Tuning a minibinder against DhaS

This site asks a binder to cover a partly hydrophobic helical surface while accommodating the hydroxyls, histidines and carboxylates around it, and polar groups are costly to bury without a partner. The target is DhaS, the dihydroxyacetone kinase transcriptional activator from Erysipelotrichaceae. Nothing here is measured in a lab: the structures and the effect of every swap are computed.

Target sequence: MEYHKSVMKIALSGSLRELMTRNLFEKITIKKICDETGVIRATFYNYFDDKYDCLNWIVYHDLIEGTKEYVQKGDFGMIFTVILKTVDHYRSFYKAAYQVTGQNAFEDMIRDNMTIMLLDYLGRFRRPDYLSKYDNRTLAAYYAEALAFHIRTFAGSTKYSVDDMKQMMLDLMSNSFSDFVTKQK

Starting 67-residue binder: IEEELQAYFEEAVLYYGEGNAKYRKAFVKAIQKQEGEGSSPEEVMENFKEWNAKYLKEHPEDFAHFQ

Here is the predicted structure of the unmutated complex.
């Protein structure tokens, strides 16, 4: 791939990320993103269809590119660490981004990219012959909802440290609901 | 080389461009100039390293926290 394409997406999306910390997303125009980046509007459209595409690319970059090494290694601990540290670093952005609702809701972008990441993980590491009647998409969709909930919770409050949230995510993924209840006679 | 160039530029714009629209604008202009000149990837990397070092030297207040 050409080095200019990803670099320009980083520059444009970086401008959007920063504008969102001080402007409602609804009021951010393509012109404003372009002015912040020092490009003309035609340049923006070489890389993104609209500002929602740009916003989704931030999520893709943070969740998929940011975790790619650890997905390949099968290291869930580091996957969660990277995601949580990124959200913590950009907390003002994430809090603002979660106000984007409706047809192009930010929560849906998070969930959809988490699904993509989990599909990749399952494609590499799925246990053969273990509950195999449930396909990877069903598993990924189910767990992506849970992980998206945790990311939203973490972004919206400083109640949990990175380590606290990471441990909770690992514990809840490692145990089924039935593991938390006593057996009834 | 091209993968190294991409990684170098991505890290530079992420690292130095965060919170710094002035750097991002200058960076984009520098990259677009390189594209227009048709330089080899090795020439582009060396030109950018020189540009970036000069920029950091000329704007020390913007980057004091990276020391």

The binder initially meets DhaS with its first two helices and the loop between them. Each round is built on and compared with the template, meaning the best-ranked design up to that point.

1. I31M leaves predicted binding essentially unchanged. Ile31, in the binder's second helix, rests against target His4, and the longer, more flexible methionine reaches target Val7 and Met8 as well. The wider contact brings no clear advantage, so the template keeps isoleucine.

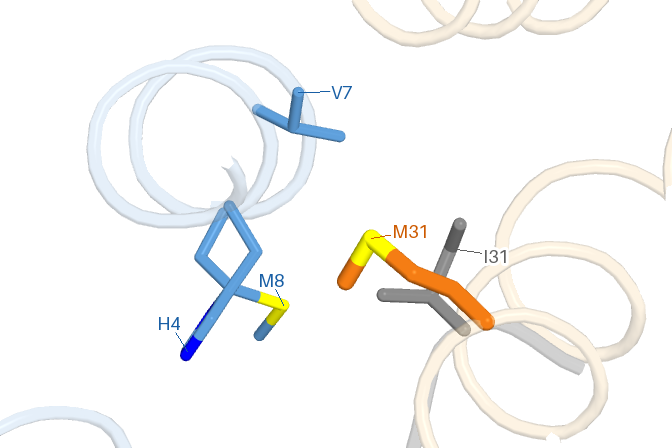
I31M beside target His4, Val7 and Met8, with the old side chain gray, the new one orange and target residues blue. In every panel, a dashed line is a polar contact in that particular model; the text follows the consensus of the predictions, so the two can differ.

2. E35V is favored by the calculation and enters the template. Glu35, in the binder's second helix, hydrogen-bonds to target His4 and lies against it, whereas valine contacts target Met1. Binder Glu10 also picks up target Val7, while binder Ala21 and Ile31 lose target Glu36 and His4, respectively. A small hydrophobic group may suit this spot better than a carboxylate, whose hydrogen bond has to repay the cost of shedding water.

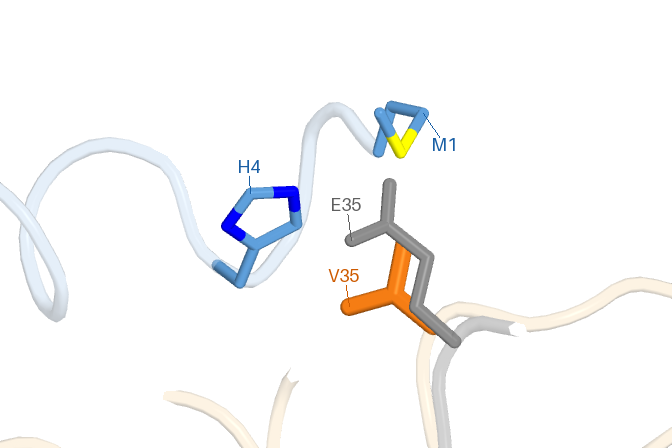
E35V with target Met1 and His4.

3. E10W is predicted to weaken binding greatly. In the binder's first helix, Glu10 hydrogen-bonds to target Ser6 and touches Val7 and Ile10. Tryptophan keeps target Ile10, reaches Trp57 and hydrogen-bonds to His61, but gives up the Ser6 bond. Neighboring contacts shift too, with binder Gln6, Val13 and Leu14 losing target Tyr3, Ala11 and Ile10, respectively. The bulky ring probably disturbs how the helix sits, and Glu10 stays.

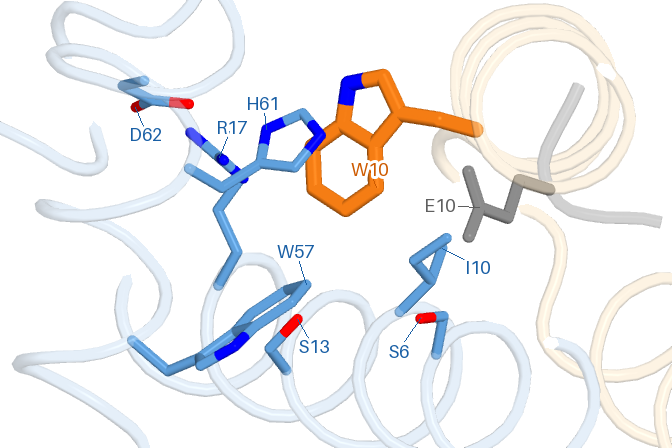
E10W among target Ser6, Ile10, Trp57 and His61.

4. E18K+N20D makes the design much less likely to bind, by the model. Glu18 in the binder's loop hydrogen-bonds to target His89 and Tyr90, while binder Asn20 only grazes the target's own Glu18. The variant cannot be placed reliably on DhaS and is dropped. Lysine cannot accept hydrogen bonds as a carboxylate does, and aspartate could repel target Glu18, so either swap might be responsible.

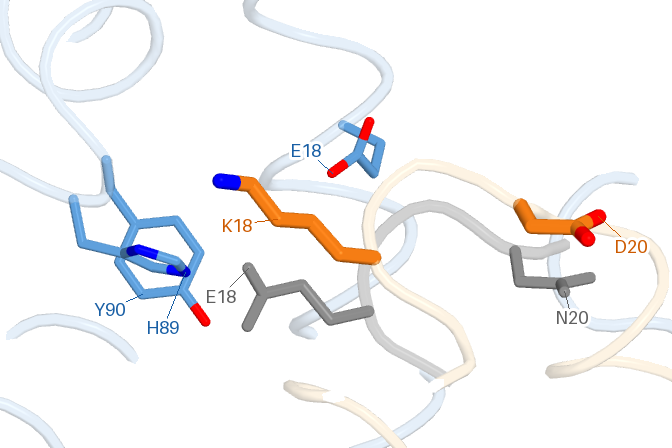
E18K+N20D with target Glu18, His89 and Tyr90.

5. K25Y is strongly disfavored by the calculation. Lys25, in the binder's second helix, lies along target Glu36, Thr37 and Gly38, where a helix ends. Tyrosine retains the last two but loses Glu36. Binder Lys29 gains a hydrogen bond to the target Gly38 backbone, yet binder Glu18 loses its bond to target Tyr90. A flexible, positive side chain plausibly suits this acidic helix end better, and the template keeps it.

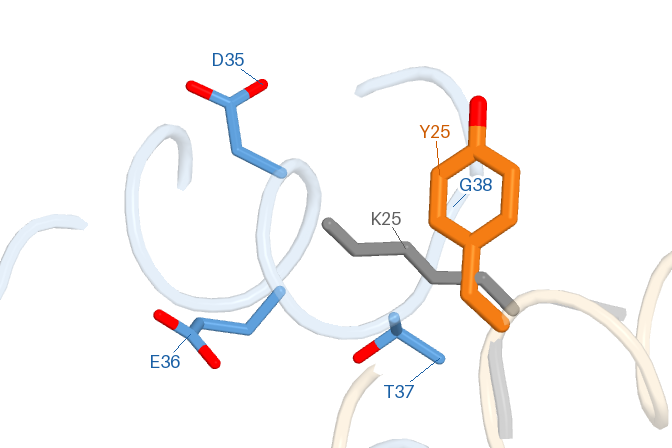
K25Y beside target Asp35, Glu36, Thr37 and Gly38.

6. With L5Y, binding is predicted to weaken sharply. Leu5, in the binder's first helix, has no persistent target contact in this template, and tyrosine makes none either. Elsewhere, binder Val13, Ala21 and Val44 gain contact with target Val7, Glu36 and Tyr3, respectively. These changes do not explain the result. Leucine stays.

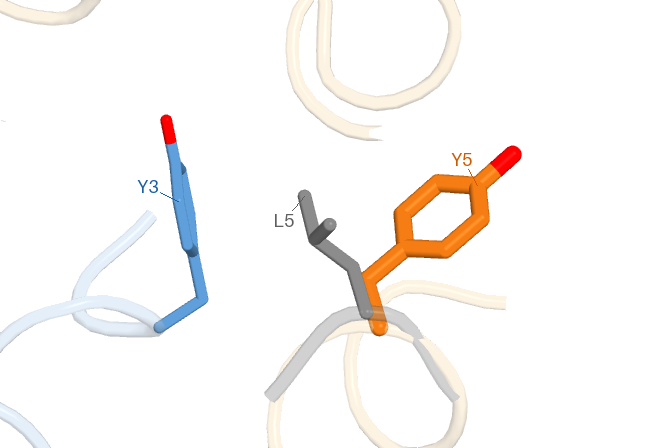
L5Y near target Tyr3.

7. G17H is heavily disfavored by the calculation. Gly17 ends the binder's first helix and just brushes target Glu18. With histidine there, no dependable bound arrangement emerges. Glycine fits tight spaces and allows backbone angles that other residues resist, so the turn into the loop may rely on it. The template is unchanged.

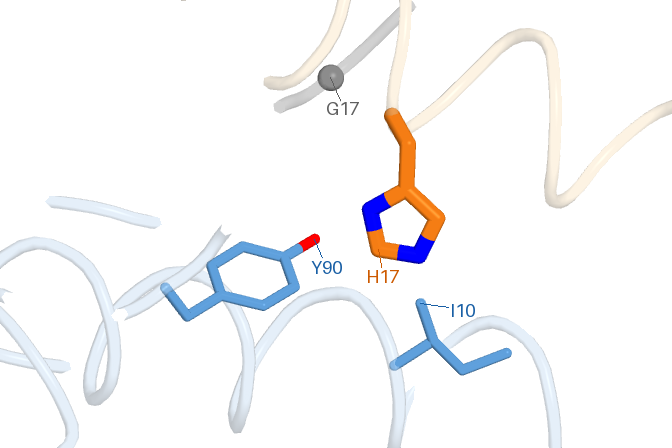
G17H with target Ile10 and Tyr90.

8. The G19T+N47R variant is far less likely to bind, by the model. Binder Gly19, in the loop, hydrogen-bonds through its backbone to target Glu18, while Asn47 in the binder's third helix has no lasting target contact. The variant's position on DhaS is uncertain. Branched threonine could distort the loop, but this round cannot separate that from an effect of arginine. Neither swap is kept.

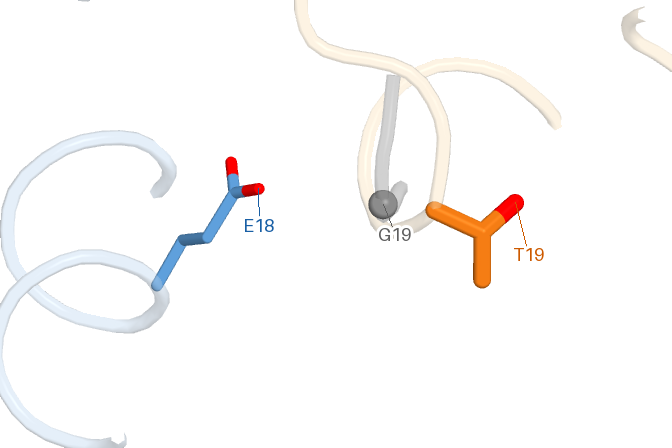
G19T beside target Glu18.

9. F9L is predicted to strengthen binding and is carried forward. Phe9, in the binder's first helix, touches target Tyr3 and Val7, while leucine touches only Tyr3. However, binder Glu2 gains a hydrogen bond to the backbone of target Glu2, and binder Ala21 and Val44 meet target Glu36 and Tyr3, respectively. Binder Val35 loses target Met1. The smaller side chain may let the surrounding surfaces settle together more comfortably.

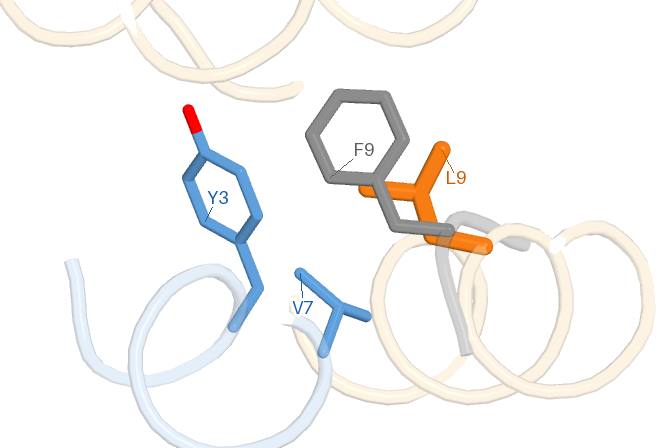
F9L with target Tyr3 and Val7.

10. K33E comes out about even in the calculation. Neither side chain at this position in the binder's second helix engages the target consistently, which may be why a charge reversal is tolerated. Binder Val35 regains target Met1, while binder Glu2 loses its bond to the target backbone. The template retains Lys33.

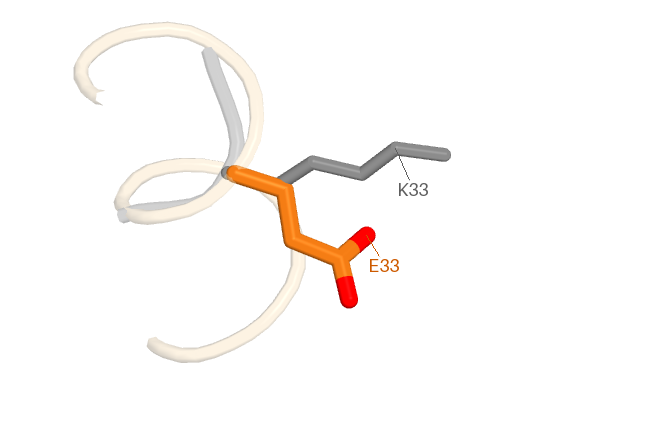
K33E, with no target residue close enough to draw.

11. K25I+Q32F is predicted to weaken binding substantially. In the binder's second helix, Lys25 runs along target Glu36 through Gly38, and Gln32 makes only glancing contact with target Met8, Val39 and Thr43. The model finds no convincing placement for the variant, which is set aside. A penalty for losing lysine would agree with round 5, though the bulky phenylalanine may also contribute.

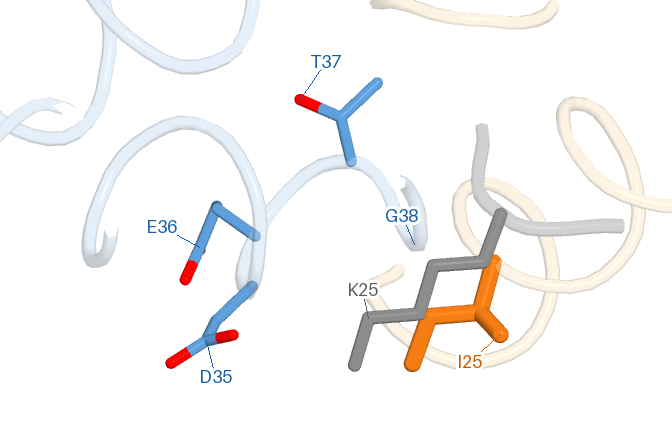
K25I laid onto the template's pose, beside target Asp35, Glu36, Thr37 and Gly38.

12. Q32N makes the design more likely to bind, by the model, and joins the template. Where binder Gln32 merely skims the target, asparagine hydrogen-bonds to target His4. Shortening the side chain by one methylene seems to position the same amide more usefully. Binder Val35 also recovers target Met1, binder Glu2 trades its bond to the target backbone for contact with Tyr3, and binder Ala21 loses target Glu36.

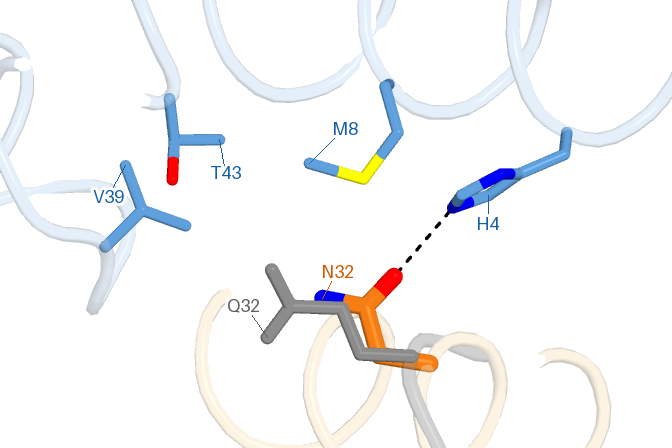
Q32N among target His4, Met8, Val39 and Thr43.

13. For R24F, the calculation is strongly unfavorable. Arg24, in the binder's second helix, hydrogen-bonds to target Ser15 and forms a salt bridge with target Glu18. Phenylalanine can supply neither interaction, which probably explains why the variant has no well-defined modelled complex. Arginine stays.

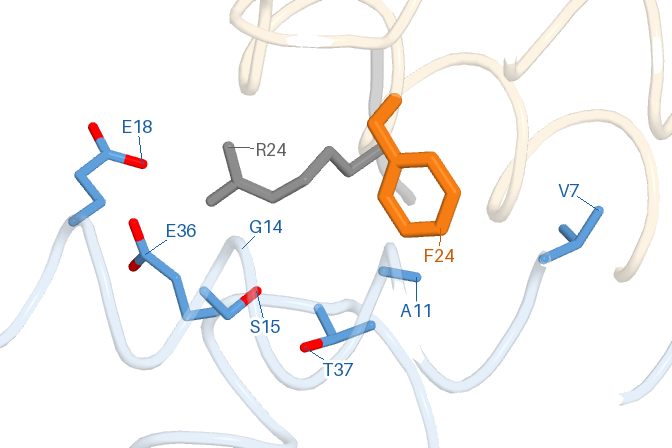
R24F with nearby target residues, including Ala11, Ser15 and Glu18.

14. F27D leaves the design much less likely to bind, by the model. Phe27, in the binder's second helix, sits against target Val7, and the aspartate variant cannot be positioned with confidence. Replacing a large nonpolar ring with a small charge likely removes hydrophobic packing and may unsettle the binder's own fold. Phenylalanine is retained.

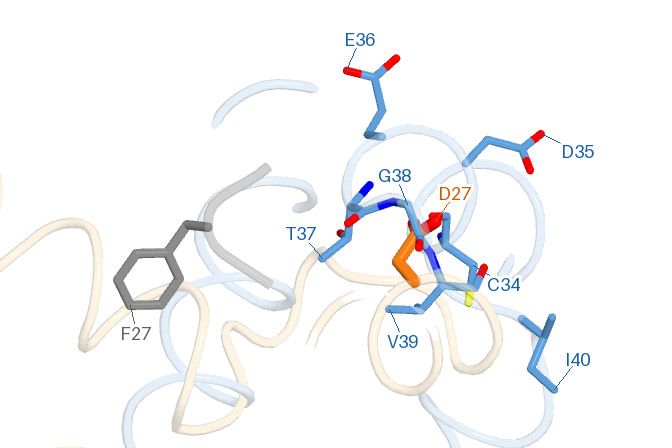
F27D laid onto the template's pose, with target Cys34 through Ile40.

15. I1M+F66L is favored by the calculation, and both swaps are kept. The positions lie at the binder's N-terminus and in its fourth helix, and neither has a steady target contact before or after. Binder Glu2 regains its bond to the target Glu2 backbone, and binder Glu10 adds packing against target Ser6. The effect appears indirect and cannot be assigned to either swap.

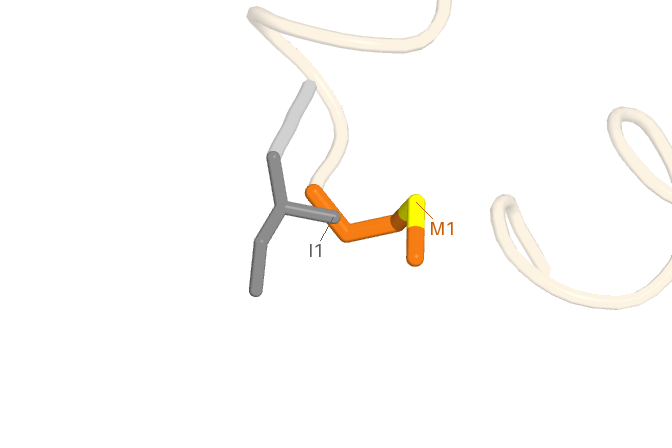
I1M, with no target residue near enough to show.

The best design overall carries I1M+F9L+Q32N+E35V+F66L. It ranks far above the start in predicted binding, and its interface is modelled with confidence.

Final sequence: MEEELQAYLEEAVLYYGEGNAKYRKAFVKAINKQVGEGSSPEEVMENFKEWNAKYLKEHPEDFAHLQ

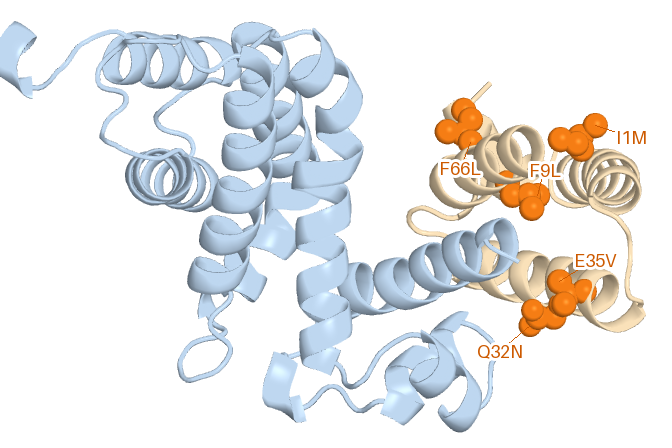
The whole final complex, with the target pale blue, the binder pale orange and side chains that differ from the start as orange spheres.

So what does DhaS want from a binder? The predictions favor a nonpolar face along its N-terminal helix: binder Leu5, Leu9 and Val44 on target Tyr3, binder Val13 and Leu14 on target Ile10, and binder Phe27 and Val28 on target Val7 and Met8. Near the target's N-terminus they prefer compact side chains, with leucine at binder position 9, valine at 35 against target Met1 and His4, and asparagine at 32 bonding to that histidine.

Around this face, the favored designs keep matched polar partners: binder Glu10 with target Ser6, binder Glu18 with target His89 and Tyr90, binder Arg24 with target Ser15 and Glu18, and binder Lys25 beside target Glu36. They also keep binder Gly17 and Gly19, although the evidence at binder positions 18 and 19 comes only from paired swaps. The calculations argue against the aromatic replacements tried at binder positions 5, 10, 17, 24 and 25, even where these add contacts, and against a carboxylate at 27.